Biochemist: The target is an IrrE N-terminal-like domain-containing protein.

Target sequence: MAVIKRRLSKTNLSHLTSGGHRLAADKLLEAAKNQGIQTVPLDVERLAGSFGVKVKVVPMKDEVSGHLSLNDGQWEIAVNALHHPKRQRFTLAHELGHYVLHRWQCQKFEDTKLFRNNETNPMEAEANRYAADLLMPEPEFRNYINTVSKNINDIADYFDVSAYAVRVRAKNLGFSGHGL

Starting minibinder: SEEWDEIRESFLRKIRRYLRRHGLERYERRIEERAHDLRFLIKLRYFYGDDDDPEELRRFLERVFRR

Predicted complex (target, then binder):
């Protein structure tokens, strides 16, 4: 049997989203694993780079978390240099969600910090869910809670996210009780 | 630049709110005096936020400003 050796490079992953197809987060993570990208905790910067997306860390007004833009044929994600590193990771995953799911509709998104977890904007809500799916994949999240620890701080450390992000994720996945 | 001044002030408003919430308002002026230094502002990002530990921020500020 001939083995088809697929070389997954940072430019190869962009082809998974060609043609306007909406790539599910679990499929993206599977492709990332095949390229040797760590997925728990997610190496989100390397993942963005595998799409050929440039990542910049620049100071912005506090209410601006970041944005996705297309500049001279180059897709770029900017994240706010003055935000906490764990917030920057979430922002990067969020903007990558816009890249994967929404980039055909616009050449620039600007995300503001003023939105809460109960945002009514469908694209922003979708990007938030995508970011949570990437950073805290549901199978691994459930498995860790069921077999290792239910402690919020342990979960946050395992996925390298904030305790707040864990609480929101747990609520959205139907967990309740002790610290969740 | 004027844009940078607006960025800095937006961040300082957030910091002032955080300091007052946690009984650290005595550091407001000292932080404002150093807020022209982007490297200092970037260091502050580790000590407040969604997972903040106000005690770690207090220890950091005491170390920086007690000399």
């Amino acid at each position: 049997m001939a083995v088809i050796k697929r070389r997954l490079s940072k430019t190869n992953l962009s082809h998974l989203t060609s043609g306007g197809h909406r790539l599910a987060a679990d499929k993206l993570l599977e492709a990332a694993k095949n390229q040797g990208i760590q997925t728990v905790p997610l190496d989100v910067e390397r993942l963005a780079g595998s799409f050929g997306v440039k990542v910049k860390v620049v100071p912005m007004k506090d209410e601006v978390s970041g944005h996705l833009s297309l500049n001279d044929g180059q897709w770029e994600i900017a994240v706010n240099a003055l935000h906490h590193p764990k917030r920057q990771r979430f922002t990067l995953a969020h903007e990558l969600g816009h890249y994967v799911l929404h980039r055909w509709q616009c050449q620039k998104f600007e995300d503001t910090k003023l939105f809460r977890n109960n945002e009514t904007n469908p694209m922003e809500a979708e990007a938030n869910r995508y970011a949570a799916d990437l950073l805290m994949p549901e199978p691994e999240f459930r498995n860790y809670i069921n077999t290792v620890s239910k402690n919020i701080n342990d979960i946050a450390d395992y996925f390298d996210v904030s305790a707040y992000a864990v609480r929101v994720r747990a609520k959205n996945l139907g967990f309740s009780g002790h610290g969740l | 630049s004027e844009e940078w001044d607006e960025i800095r002030e937006s961040f300082l408003r957030k910091i002032r709110r955080y300091l007052r919430r946690h009984g650290l308002e005595r550091y407001e002026r000292r932080i404002e005096e150093r807020a022209h230094d982007l490297r200092f502002l970037i260091k502050l990002r580790y000590f407040y936020g969604d997972d903040d530990d106000p005690e770690e921020l207090r220890r950091f500020l005491e170390r920086v400003f007690r000399r």

Structural biologist: All the structures and binding effects here are computed predictions, not measurements.

Biochemist: Suppose someone swaps in Glu28Ile in binder helix 2, where the glutamate has no stable target contact. Is that an upgrade for binding?

Structural biologist: No, a predicted downgrade. Isoleucine makes no lasting contact either, and binder Arg45 loses its packing against target Pro85. The contacts don't explain how the swap causes that.

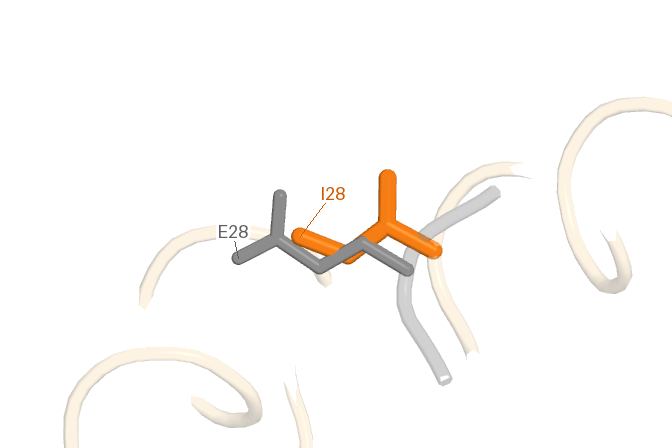
Glu28Ile, with the old side chain gray and the new orange; target residues, blue in close-ups, are too distant to appear. The close-ups each come from a single predicted structure, whose polar contacts are dashed; the description keeps to bonds found in a majority of the models.

Biochemist: Binder Glu6, in helix 1, forms a salt bridge with target Lys61. Does Glu6Arg improve or worsen binding?

Structural biologist: Worsens it, in the model. Arginine rests against Lys61, but two positive charges now sit together, probably turning attraction into repulsion.

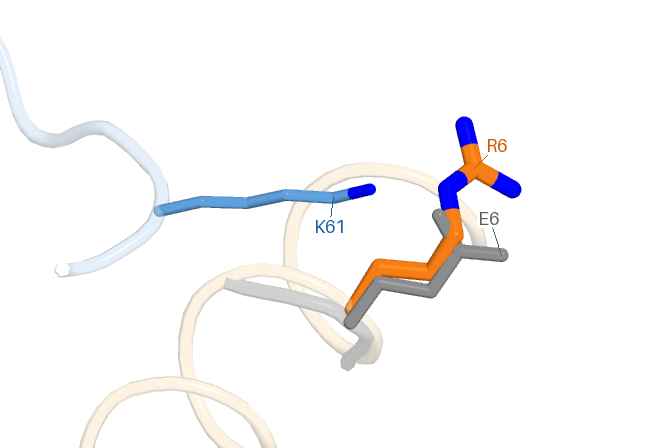
Glu6Arg beside target Lys61.

Biochemist: Binder Ile42, in helix 3, only grazes target Ala81 and Leu82. Is binding lost with Ile42Leu?

Structural biologist: No, a gain is predicted. Leucine settles against Ala81, perhaps because branching farther from the backbone fits this hydrophobic spot better. This variant becomes the parent sequence.

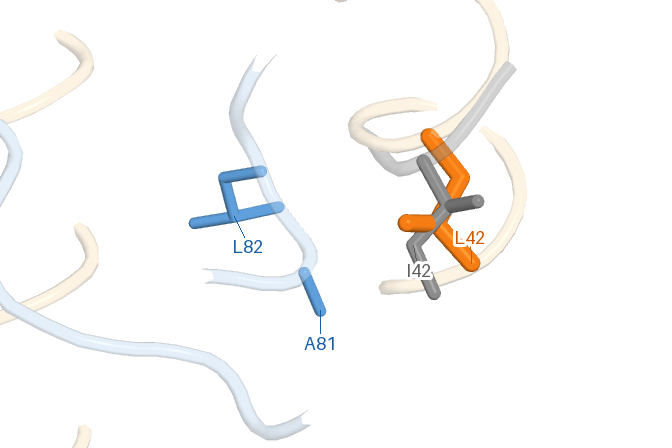
Ile42Leu with target Ala81 and Leu82.

Biochemist: In that parent sequence, Glu6 both lies against target Lys61 and pairs with its charge. Would Glu6Phe be an upgrade?

Structural biologist: No, a large computed downgrade. The ring touches Lys61 without a salt bridge, though binder Ser10 gains a hydrogen bond to target Glu63. Both swaps here remove the charge pair, suggesting it matters. Why phenylalanine costs so much is unclear.

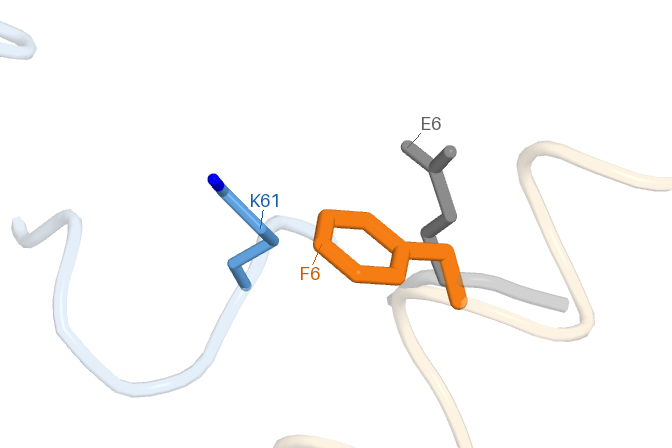
Glu6Phe beside target Lys61.

Biochemist: Binder Lys14 pairs with target Asp62, while Arg45 hydrogen-bonds to the target's Ala81 backbone and touches Leu82, His83 and Pro85. In the binder's loop, Asp50 and Asp51 meet target Ser162 through Tyr164. Does Lys14Asn/Arg45Glu/Asp50Glu/Asp51Gln improve or worsen binding?

Structural biologist: It greatly worsens predicted binding, and the binder shifts. Asn14 hydrogen-bonds to target Asp62, both new glutamates form salt bridges with target Arg87, and Gln51 makes a backbone hydrogen bond with target Arg167. However, Glu45 sits near the like-charged Asp62, the bond to Ala81 disappears, and binder positions 6 and 14 lose their salt bridges. Those costs probably dominate, but no single swap can be blamed.

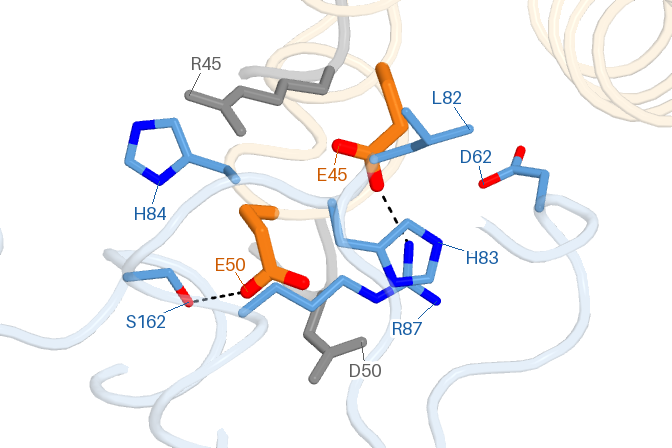
Arg45Glu/Asp50Glu, with the old binder overlaid on the new pose, near target Asp62, His83, Arg87 and Ser162.

Biochemist: Binder Tyr46, in helix 3, leans on target Pro85. Is binding lost with Tyr46Leu?

Structural biologist: No, modelled binding is gained, and Leu46 joins the parent sequence. It keeps the Pro85 contact, so a smaller nonpolar side chain seems sufficient against the proline ring, though that doesn't explain the gain.

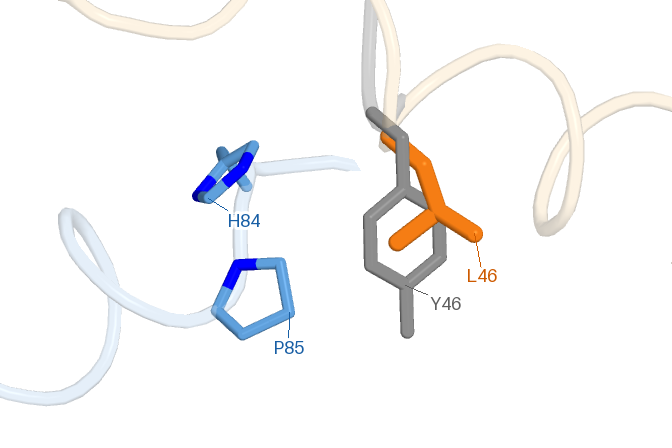
Tyr46Leu with target His84 and Pro85.

Biochemist: Suppose someone swaps in Lys14Arg/Ile15Val/Tyr18Lys/Leu24Met, across binder helices 1 and 2. Only Lys14 has a steady partner, target Asp62. Is that an upgrade?

Structural biologist: Yes, a predicted upgrade, and all four enter the parent sequence. Arg14 keeps the salt bridge, binder Ser10 now also nestles against Asp62, and the other three still make no stable contact. Arginine's broad charged group may suit the carboxylate, but its contribution isn't isolated.

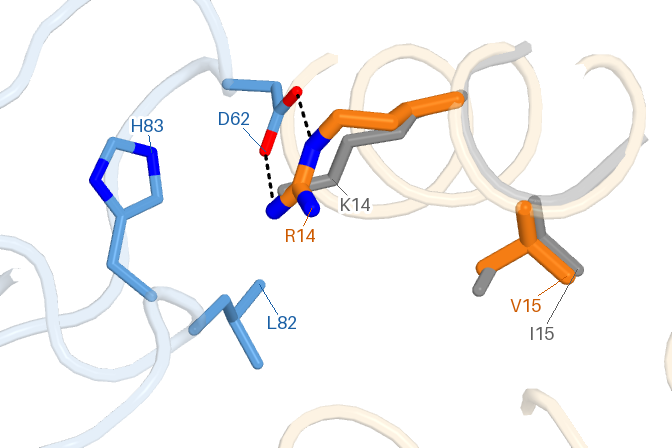
Lys14Arg/Ile15Val with target Asp62, Leu82 and His83.

Biochemist: Binder Glu6 pairs with target Lys61, Ile7 covers target Pro59 through Lys61, Leu41 brushes target Leu82, and Asp50 engages target Arg87 and Tyr164. Can you tell me whether Glu6Asp/Ile7Arg/Leu41Ile/Asp50Glu improves or worsens binding?

Structural biologist: Worsens it sharply, by prediction. The binder can't be placed reliably, so its contacts are unknown. Arginine in a hydrophobic position near target Lys61 is one suspect among four swaps.

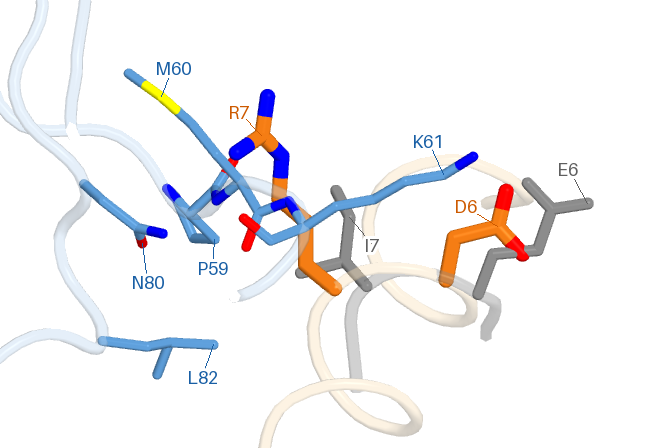
Glu6Asp/Ile7Arg, overlaid on the parent's pose, with target Pro59, Met60 and Lys61.

Biochemist: Binder Asp51 touches target Ser162 and Ala163 and hydrogen-bonds to the backbone of Ala163 and Tyr164. Is binding lost with Asp51Ser?

Structural biologist: Yes, computed binding declines steeply. Serine has no steady partner. Binder Asp50 picks up the Ala163 backbone but releases target Arg87 and Tyr164. Serine probably lacks the reach and charge to replace aspartate.

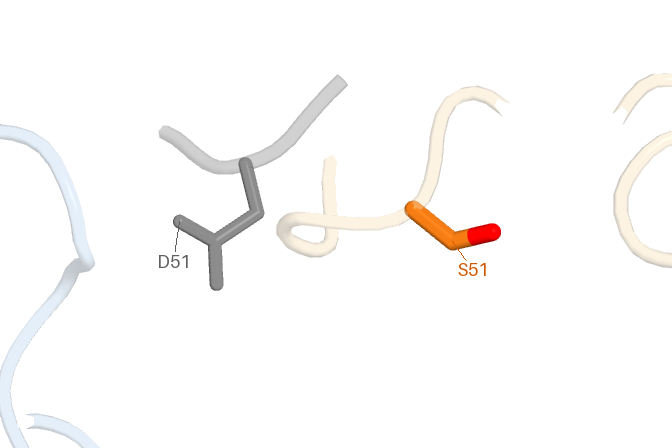
Asp51Ser, with the old binder overlaid on the new pose and no target residue near enough to show.

Biochemist: Binder Phe11 contacts target Leu82, Arg14 pairs with target Asp62, Leu46 meets target Pro85, and Tyr48 skims target His84. Would Phe11Ile/Arg14Tyr/Leu46Gln/Tyr48Leu be an upgrade?

Structural biologist: No, a large predicted downgrade, with no trustworthy bound arrangement. Removing a salt bridge while altering two hydrophobic contacts may be too much, but the effects can't be separated.

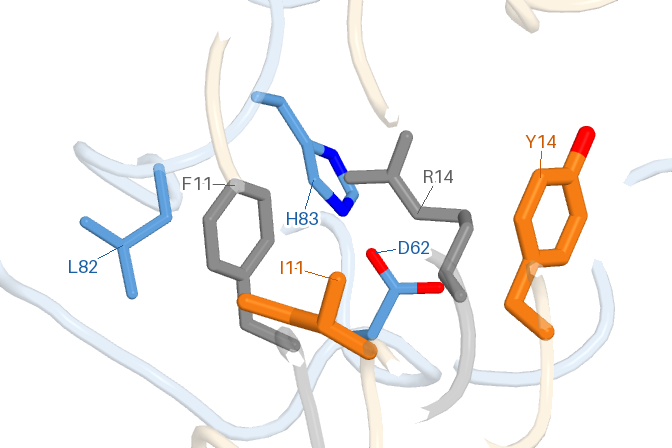
Phe11Ile/Arg14Tyr with target Asp62, Leu82 and His83.

Biochemist: Binder Ser10, in helix 1, tucks against target Lys61 and Asp62, hydrogen-bonding to the latter's backbone. Does Ser10Trp improve or worsen binding?

Structural biologist: Worsens it severely in the model, which leaves the binder's placement uncertain. Tryptophan is probably too bulky so close to the target's loop, and it lacks serine's hydroxyl.

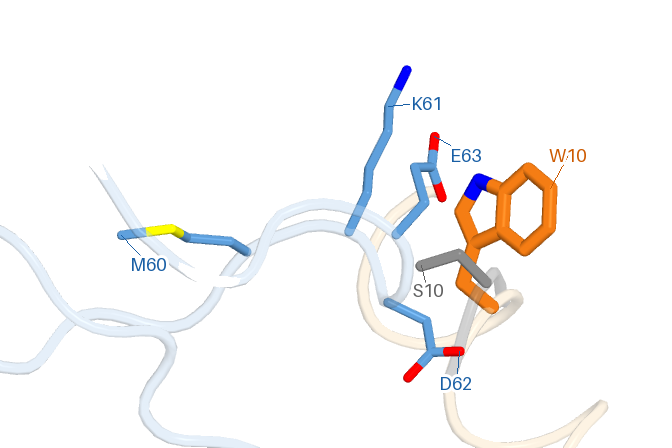
Ser10Trp with target Met60, Lys61, Asp62 and Glu63.

Biochemist: Binder Trp4 and Ile7 share target Pro59, with Ile7 also reaching Met60 and Lys61. Binder Phe11 and Leu46 meet target Leu82 and Pro85, respectively. Is binding lost with Trp4Phe/Ile7Leu/Phe11Tyr/Leu46Arg?

Structural biologist: Yes, expected binding falls a long way. Leu7 touches target Pro59, Met60 and Leu82, and Tyr11 packs more widely, adding hydrogen bonds to target Asn80 and the Met60 backbone. But Phe4 loses Pro59, and Arg46 leaves Pro85, merely brushing target His84. The lost hydrophobic contacts may outweigh the additions, although no swap is tested alone.

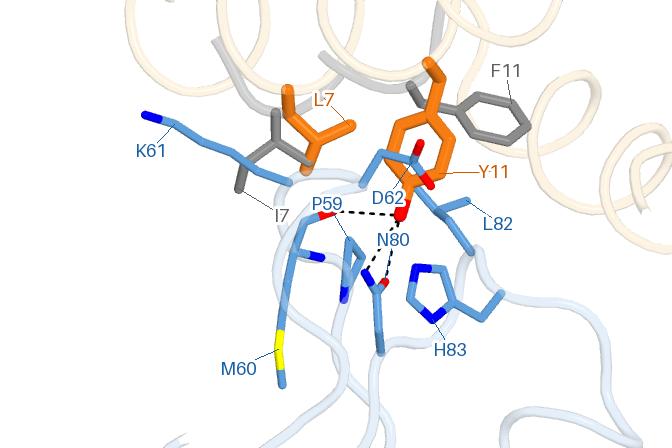
Ile7Leu/Phe11Tyr with target Pro59 through Asp62, Asn80, Leu82 and His83.

Biochemist: Binder Arg45, in helix 3, bonds to the target's Ala81 backbone and lies along Leu82 and Pro85. Suppose someone swaps in Arg45Tyr. Is that an upgrade?

Structural biologist: No, a major computed downgrade, without a dependable picture of the complex. A rigid ring probably can't reproduce arginine's combination of flexible packing and a hydrogen-bonding tip.

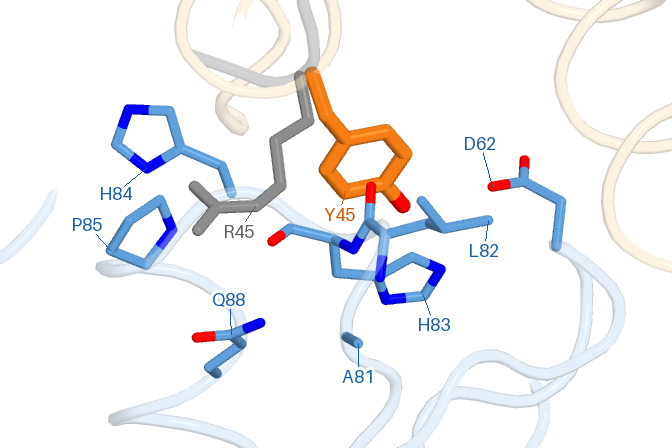
Arg45Tyr, overlaid on the parent's pose, with target Ala81 through Pro85.

Biochemist: Tyr48, in the binder's loop, makes only glancing contact with target His84. Does Tyr48Asp improve or worsen binding?

Structural biologist: It's predicted to worsen it. Aspartate also just skims His84, but binder Asp50 loses its salt bridge to target Arg87, and binder Asp51 its packing against target Ala163. Another negative charge may unsettle this already acidic loop.

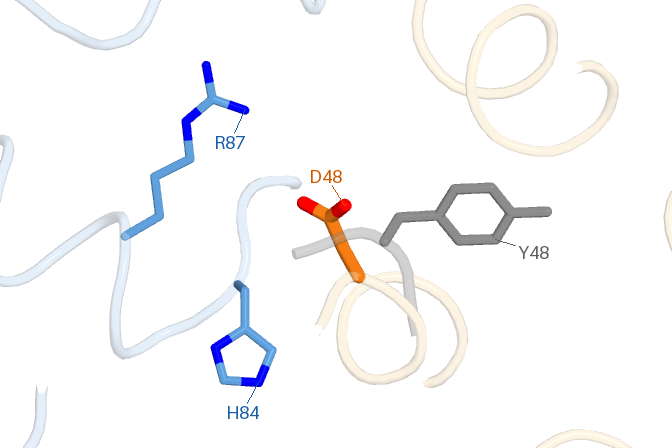
Tyr48Asp with target His84 and Arg87.

Biochemist: Binder Asp51 sits against target Ser162 and holds the backbone of Ala163 and Tyr164. Is binding lost with Asp51Phe?

Structural biologist: Yes, modelled binding declines. Phenylalanine finds no lasting contact, and binder Asp50 trades target Arg87 for Ser162. As with serine, the likely cost is losing the carboxylate that accepts backbone hydrogen bonds.

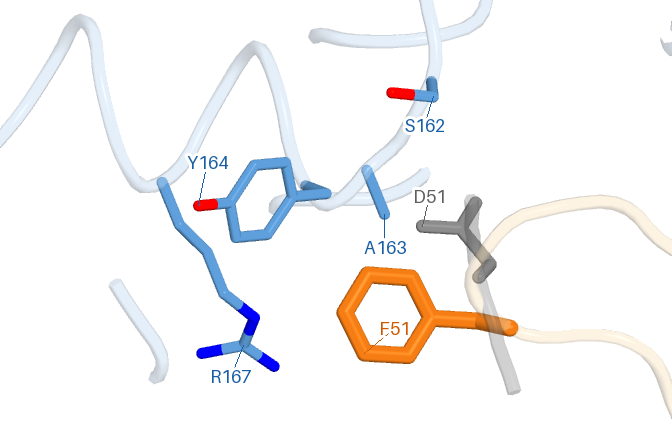
Asp51Phe with target Ser162, Ala163, Tyr164 and Arg167.

Biochemist: Which design comes out best overall?

Structural biologist: The one carrying Lys14Arg/Ile15Val/Tyr18Lys/Leu24Met/Ile42Leu/Tyr46Leu. Its predicted binding is far better than the starting design's, and its interface is modelled with confidence.

Final sequence: SEEWDEIRESFLRRVRRKLRRHGMERYERRIEERAHDLRFLLKLRLFYGDDDDPEELRRFLERVFRR

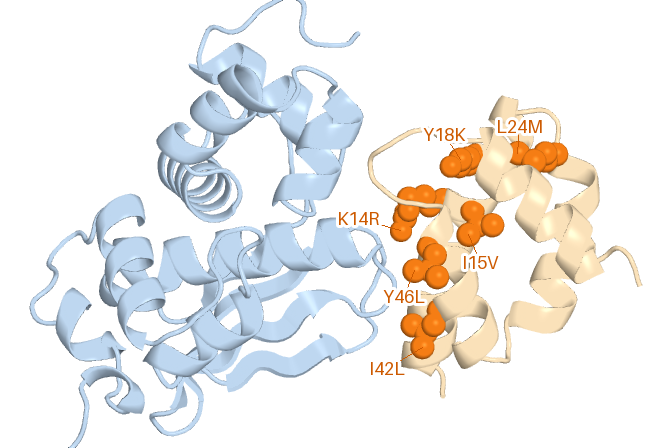
The final complex, with the target pale blue, the binder pale orange and side chains that differ from the start as orange spheres.

Biochemist: So what does this target want from a binder?

Structural biologist: Along the target's Pro59 to Asp62 loop, the predictions favor complementary charges: binder Glu6 for Lys61, and a positive residue at binder position 14 for Asp62. Between them belongs a small, hydrogen-bonding Ser10, while hydrophobic Trp4, Ile7 and Phe11 cover target Pro59, Met60 and Leu82.

In binder helix 3, they favor Arg45 for the target's Ala81 backbone, with leucines at 42 and 46 near target Ala81 and Pro85. In the binder's loop, they favor Asp50 facing target Arg87, and Asp51 holding the backbone of target Ala163 and Tyr164.

They argue against removing the acids at binder positions 6 and 51, placing bulky rings at 10 or 45, and adding negative charge at 48. Even positions away from the interface deserve care, as Glu28Ile suggests.